# Mutations in a minibinder against an LprI-like protein

The target is the lysozyme inhibitor LprI-like N-terminal domain-containing protein from Gammaproteobacteria.

Target sequence: MFRLIVLCLFCISVQSFADELGPDCSLPESLCQLEKEFEASDAELNRVYKDIMHRIKVGELPKRALVDASDLKQSLTISQRSWLKFKEKNCDAFYVLNSGGMQRNEARLECEIEMANDRTQYLKMWY

Starting binder: DDDEDALARRAEFDEIVEEMRRRYLRDAERDARRAGNGNGNAYSPEYYLRMFLIRVRHIARALRAIA

Computed backbone of the complex, before any changes:
Amino acid sequence: MFRLIVLCLFCISVQSFADELGPDCSLPESLCQLEKEFEASDAELNRVYKDIMHRIKVGELPKRALVDASDLKQSLTISQRSWLKFKEKNCDAFYVLNSGGMQRNEARLECEIEMANDRTQYLKMWY
Amino acid sequence: DDDEDALARRAEFDEIVEEMRRRYLRDAERDARRAGNGNGNAYSPEYYLRMFLIRVRHIARALRAIA
């Protein structure tokens, strides 16, 4: 099962199952709490990102008056995708650093929460 | 143009998910070996699957938000 492409074929189905993992968490309590914290930090990051993208589209980002809106949108999109890939690698490295213990998934979530909050603060400088 | 962007986003998602899948499978094998030698502990198979699914959810949401 785990060695097969089944997990890849489950990507569409997996998203549905992942959404059903909701507030009833069967994982250890510390991991459940970190998951909830991450979801909140991620939601705030995505809210800020989408708000900035909207402001670029409607011309309400005045600190960038000399820059073409299309260039801003493209640059921000590329930056956010690159940041996501970096976060995955960076927090994976932190997961590996903690692989000698039973707390490595908690460490990864802590890393992801911190990076999401830091990215949110950076994006707020675009206003 | 939009079709090419959608294919690129799906390829990006698939690549990240494939790396995650390999990570958790390798971890499960390594943990099992260490536990068998008395040099550590392993999680239940359900734990590895649930952690993988949670991470897939996070990536899917992040990529959808960026699109």

Every structure and binding effect described here is computed rather than measured.

1. Tyr47Phe/Ile59Leu, both in the binder's second helix, ranks better than the starting design. Without its hydroxyl, residue 47 gives up a hydrogen bond to target Asn105 but nestles against target Leu27 and Pro28 as well as Leu31, a nonpolar patch that plausibly suits phenylalanine. Residue 59 trades the target's charged Glu88 for its hydrophobic Leu84. Either could explain the gain, and this variant becomes the reference.

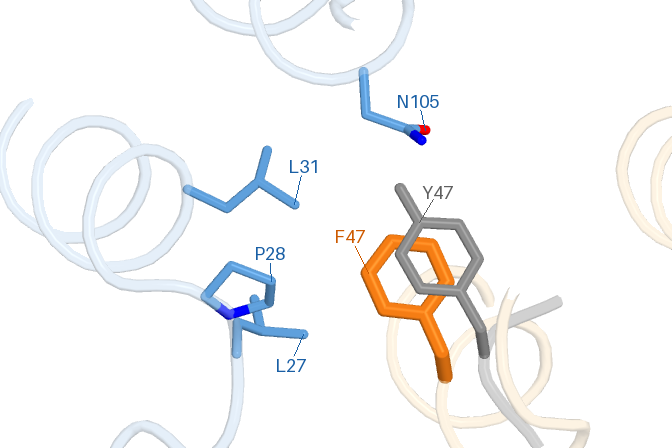
Tyr47Phe, with the old side chain in gray, the new one in orange, and target Leu27, Pro28, Leu31 and Asn105 in blue. Dashes in these pictures mark polar contacts in a single prediction; some don't hold up in repeat predictions, and the text doesn't count them.

2. Arg21Thr/Ala65Phe is predicted to bind much more weakly than the reference. Threonine touches target Phe10 as arginine does, and Phe65 adds target Lys50 to the contact with Asn46, so the local changes explain little. Farther away, binder Asp27 loses a salt bridge to target Arg104.

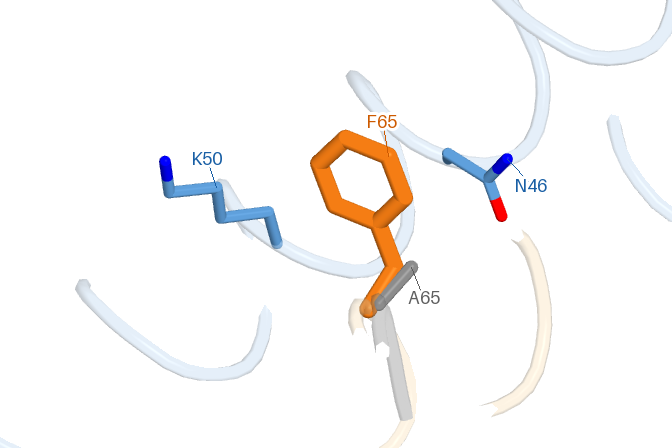
Ala65Phe beside target Asn46 and Lys50.

3. Glu12Leu/Arg21Gly, in the first helix, is predicted to bind more tightly and becomes the reference. Leu12 still lies against target Lys85 but forfeits glutamate's salt bridges to it and to Arg81. Binder Glu15 and Asp5 pick up those charges, and binder Ala8 settles against Arg81, which may more than repay the loss. Gly21 gives up the contact with target Phe10 and only grazes target Phe2 and Val6.

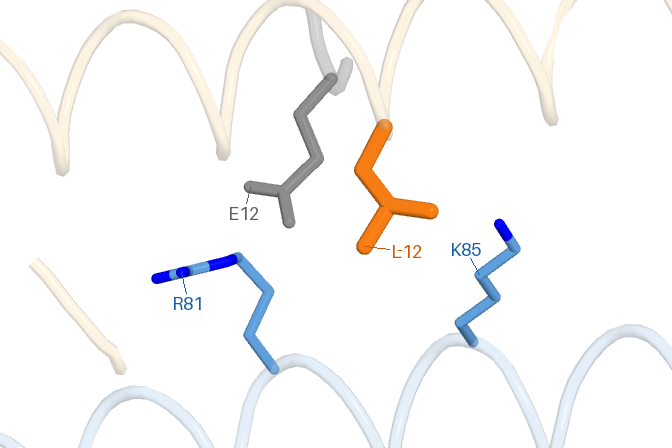
Glu12Leu beside target Arg81 and Lys85.

4. Arg23Lys/Met51Ala ranks far lower. Lysine preserves the salt bridge to target Asp92 but not arginine's contact with target Tyr95. In the second helix, methionine spans target Leu27 and Asn105, whereas alanine scarcely reaches Leu27. The binder also shifts on the target, perhaps because both helices lose packing at once.

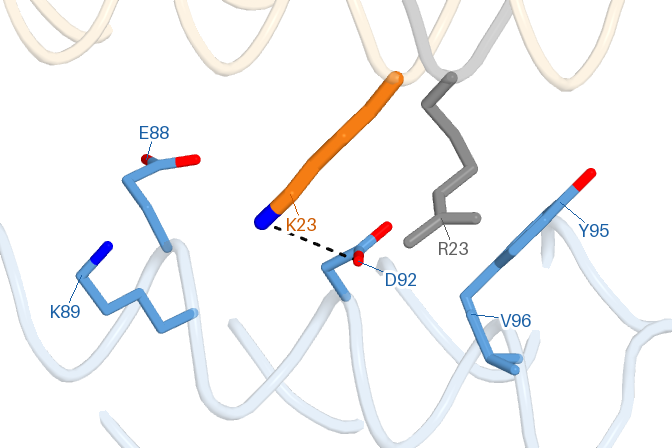
Arg23Lys among target Glu88, Lys89, Asp92, Tyr95 and Val96.

5. With Leu12Arg/Glu19Ile, predicted binding is much weaker. Arg12 brings a positive charge up to target Lys85, and Ile19 cannot replace glutamate's salt bridge to target Lys89. The bridges from binder Asp5 to target Arg81 and binder Glu15 to target Lys85 also vanish. The first helix probably no longer complements this basic stretch.

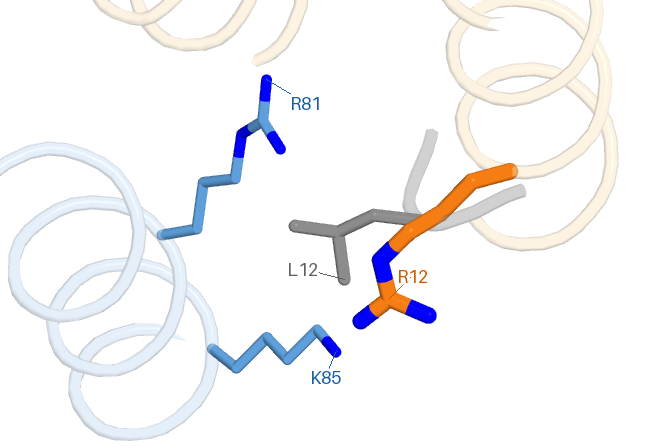
Leu12Arg near target Arg81 and Lys85.

6. Glu19Met/Leu63His ranks far worse. Met19 rests on target Glu88 and Lys89 but has no charge to pair with the lysine. Near the binder's C-terminus, His63 lets go of target Leu84. A salt bridge and a hydrophobic contact disappear together, so their costs cannot be separated.

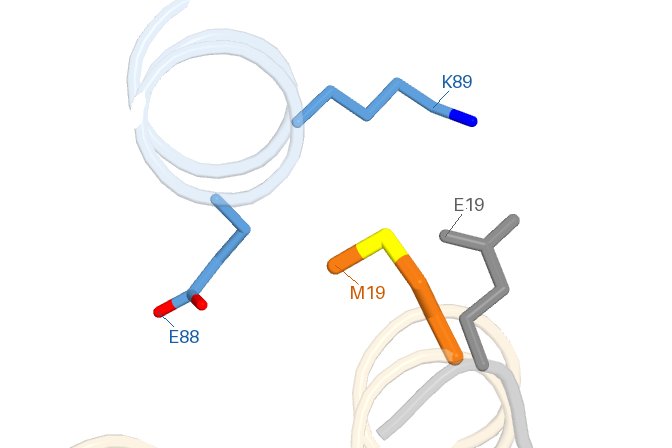
Glu19Met beside target Glu88 and Lys89.

7. Asp14Arg/Ile66Met ranks about the same and is not carried forward. Asp14 only brushes target Phe10, and arginine finds no lasting partner. Met66 retains target Gln80 and Leu84 and adds Tyr49 and Arg81, yet the wider contact brings this variant no clear benefit.

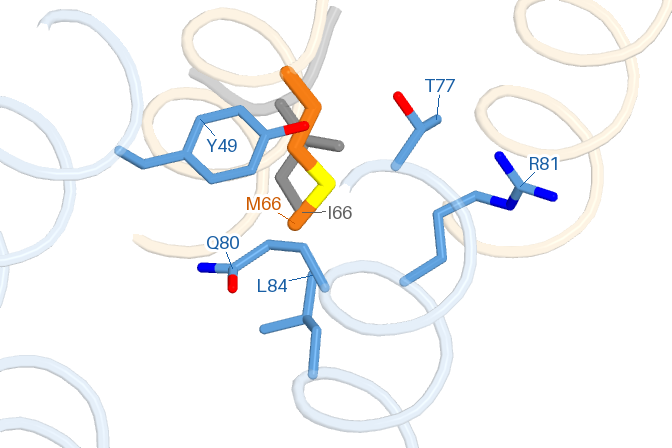
Ile66Met among target Tyr49, Gln80, Arg81 and Leu84.

8. Tyr24Gln/Tyr43Phe ranks far lower. In the reference, Tyr24 hydrogen-bonds to target Asn105, while Tyr43, in the loop between the helices, leans on target Met102 and bonds to its backbone. Phenylalanine lacks the hydroxyl and glutamine has less reach, so both bonds may fail. The variant cannot be placed reliably on the target, however, and its contacts are unknown.

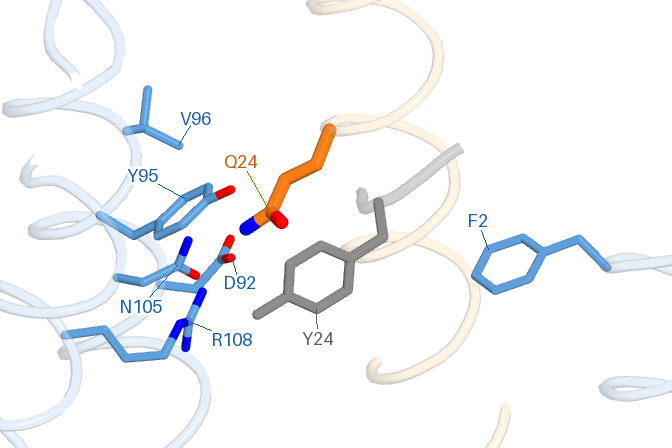
Tyr24Gln laid onto the reference pose, near target Tyr95, Asn105 and Arg108.

9. Glu15His/Arg50Lys is predicted to bind far more weakly. Glu15 bridges target Lys85 and Lys89, whereas histidine merely skims Lys89. Lys50 exchanges arginine's packing against target Ser26 and Leu27 for a hydrogen bond to Ser26. Losing two charge pairs is a likely cost, though the lost packing may matter too.

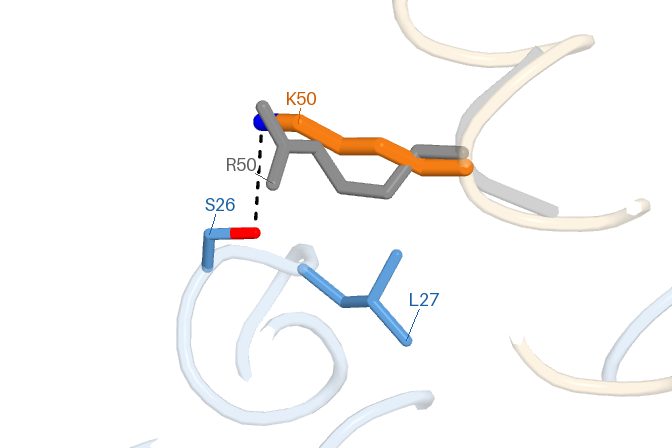
Arg50Lys beside target Ser26 and Leu27.

10. Tyr43Phe/Phe52Tyr ranks worse. Phe43 stays on target Met102 and also meets Arg104, but the backbone hydrogen bond is gone, as is binder Asp27's bridge to Arg104. Tyr52 keeps target Leu9 and adds Val14. One hydroxyl leaves a polar partner while another arrives among nonpolar residues, and either could be unfavorable.

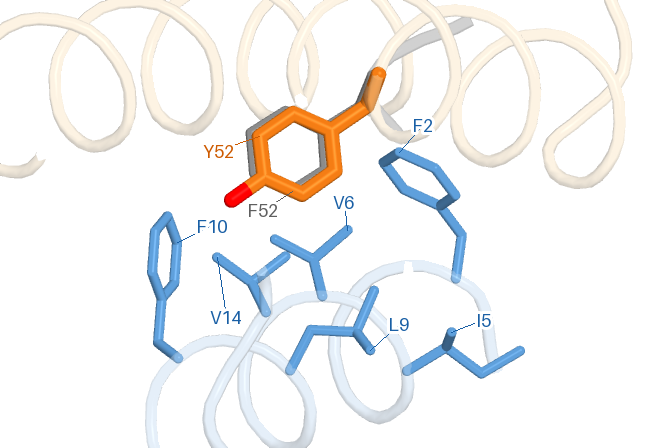
Phe52Tyr among target Ile5, Val6, Leu9, Phe10 and Val14.

11. For Asp5His/Leu49Glu, the prediction is weaker binding. Near the binder's N-terminus, His5 reduces the salt bridge with target Arg81 to a hydrogen bond. Leu49 covers target Phe2 and Ile5, while glutamate keeps only Ile5, and a carboxylate is presumably a poor match for that greasy surface.

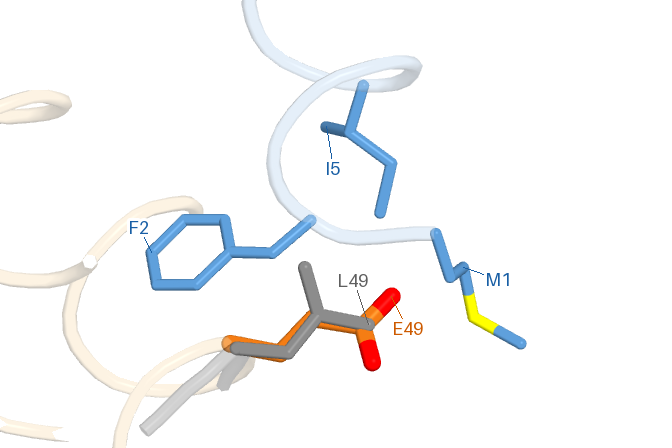
Leu49Glu near target Met1, Phe2 and Ile5.

12. His58Ile/Ile66Leu ranks much lower. Ile58 still touches target Phe38 but loses histidine's hydrogen bond to target Glu35 and its contact with Glu39. Leu66 keeps target Gln80 and leaves Leu84 for Tyr49 and Arg81. Since position 66 appears to tolerate methionine, the histidine is the likelier loss, although methionine also holds on to Leu84.

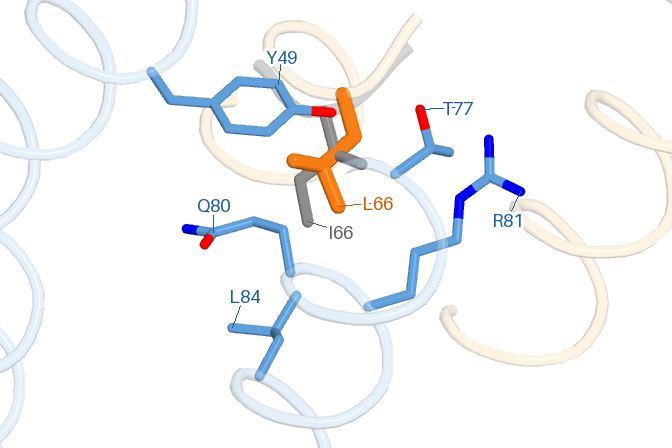
Ile66Leu among target Tyr49, Gln80, Arg81 and Leu84.

13. Leu12Phe/Tyr43Lys is predicted to bind much more weakly. Phe12 keeps target Lys85 and gains Leu84, though binder Ala8 comes off target Arg81. Lys43 makes no persistent contact, surrendering both tyrosine's packing and its hydrogen bond at target Met102. That again suggests the tyrosine anchors the loop.

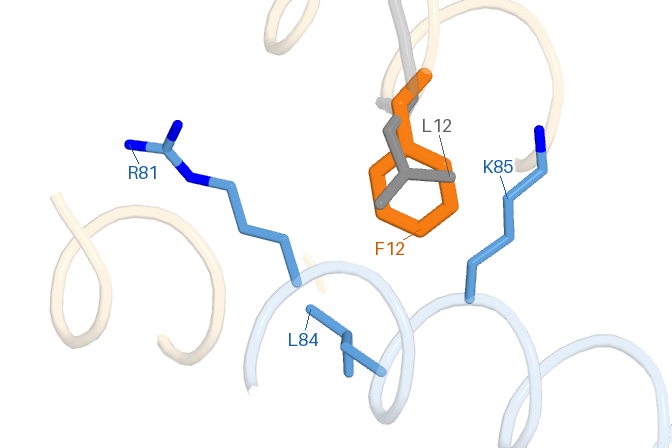
Leu12Phe beside target Arg81, Leu84 and Lys85.

14. Ala8Leu/Arg30Glu ranks lower. Alanine fits against target Arg81, while the larger leucine finds no stable contact. Glu30 removes a positive charge near target Arg104 but forms no salt bridge with it. Any relief seems outweighed, possibly because binder Arg9 now approaches target Arg81 and binder Tyr43 loses its hydrogen bond.

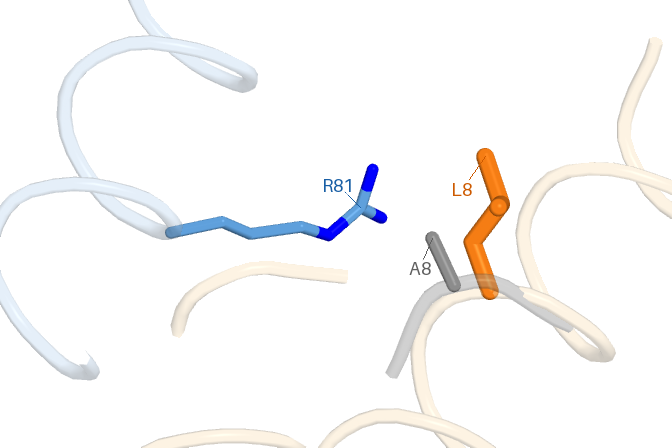
Ala8Leu near target Arg81.

15. Gly21Arg/Ile54Leu leaves the ranking essentially unchanged, and the reference stays. Arg21 regains target Phe10, and Leu54 sits on target Leu21 and Leu27 just as isoleucine does. Restoring arginine at no evident cost hints that Glu12Leu drives the gain in variant 3, though neither variant isolates it.

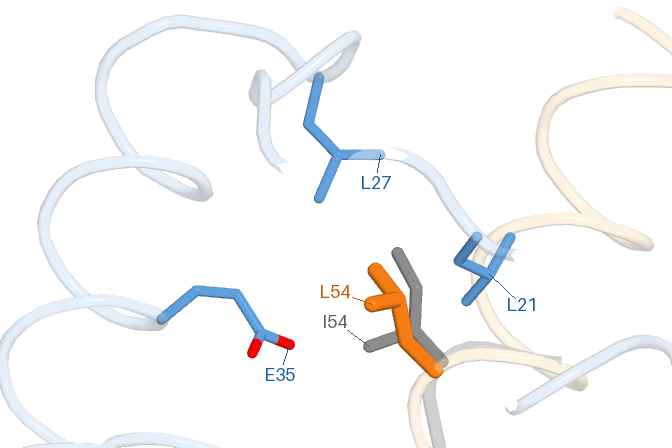
Ile54Leu among target Leu21, Leu27 and Glu35.

16. Asp31Ala/Leu63Gln ranks far worse. Alanine removes a salt bridge to target Arg104, and Gln63 retains only a trace of leucine's contact with target Leu84. Binder Arg55 also loses its bridge to target Glu88. As in variant 6, a polar residue at 63 comes with the loss of an acid, leaving the blame uncertain.

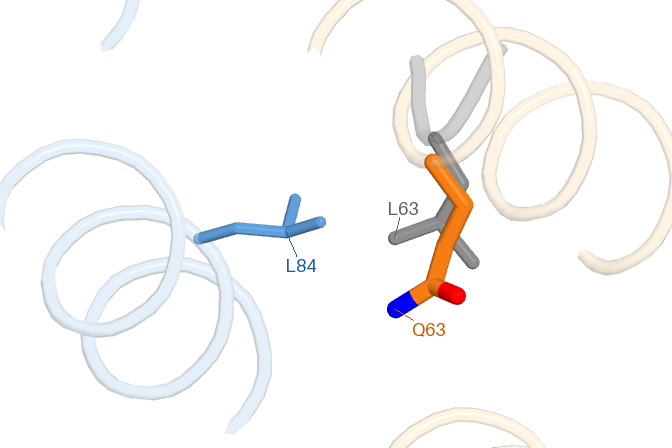
Leu63Gln beside target Leu84.

17. Leu53Phe/Ala65Arg gives much weaker predicted binding. Leu53 tucks against target Phe17 and Leu21, but phenylalanine holds neither, perhaps because the ring does not fit. Arg65 keeps target Asn46, reaches Lys50 and forms a salt bridge with Asp42, without rescuing the variant. Bulk at 65 may itself be costly, as variant 2 also suggests.

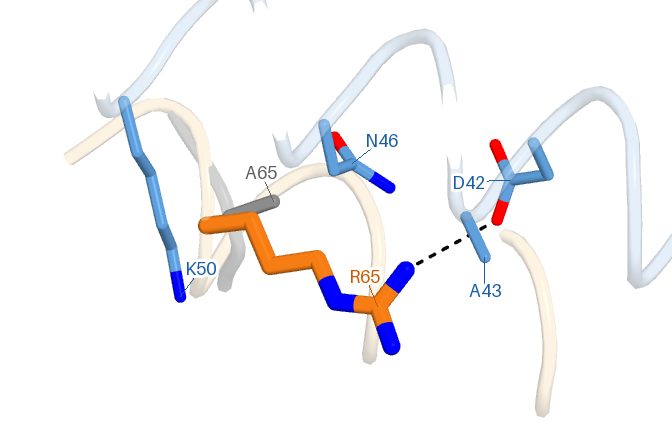
Ala65Arg among target Asp42, Ala43, Asn46 and Lys50.

The best design is variant 3, which carries Glu12Leu/Arg21Gly/Tyr47Phe/Ile59Leu. It ranks far better than the start, and its interface is predicted with confidence.

Final binder: DDDEDALARRALFDEIVEEMGRRYLRDAERDARRAGNGNGNAYSPEFYLRMFLIRVRHLARALRAIA

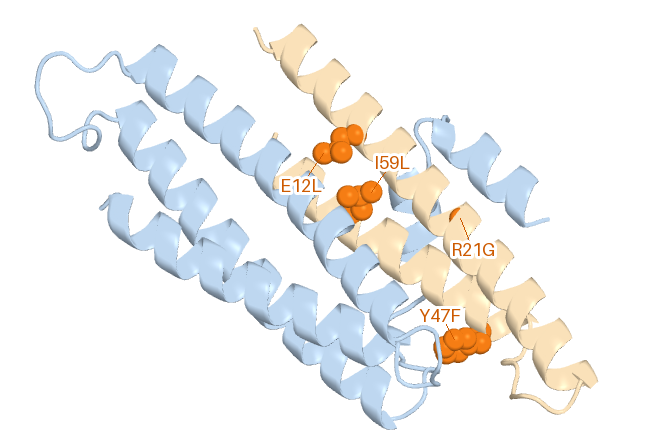
The final complex, with the target in pale blue, the binder in pale orange and the side chains that differ from the start as orange spheres.

Because the mutations come in pairs, preferences at single positions are inferences. On the binder's first helix, the predictions favor acids at 5, 15, 19, 27 and 31, facing target Arg81, Lys85, Lys89 and Arg104. Among them sit a small Ala8, an aliphatic Leu12 and Arg23, which engages target Asp92 and Tyr95. Tyrosines at binder positions 24 and 43 supply hydrogen bonds to target Asn105 and the Met102 backbone.

On the second helix, the predictions favor hydrophobic side chains: Phe47, Met51 and Ile54 around target Leu27; Leu49, Phe52 and Leu53 on the target's nonpolar N-terminal stretch; and Leu59, Leu63 and Ile66 around target Leu84. Binder His58 provides a polar partner for target Glu35. Binder positions 14, 21, 54 and 66 appear to allow some variation. The changes to avoid are removing paired acids, putting positive charge near target Lys85, making hydrophobic contacts polar, shrinking binder Met51, and adding bulk at binder positions 8, 53 or 65.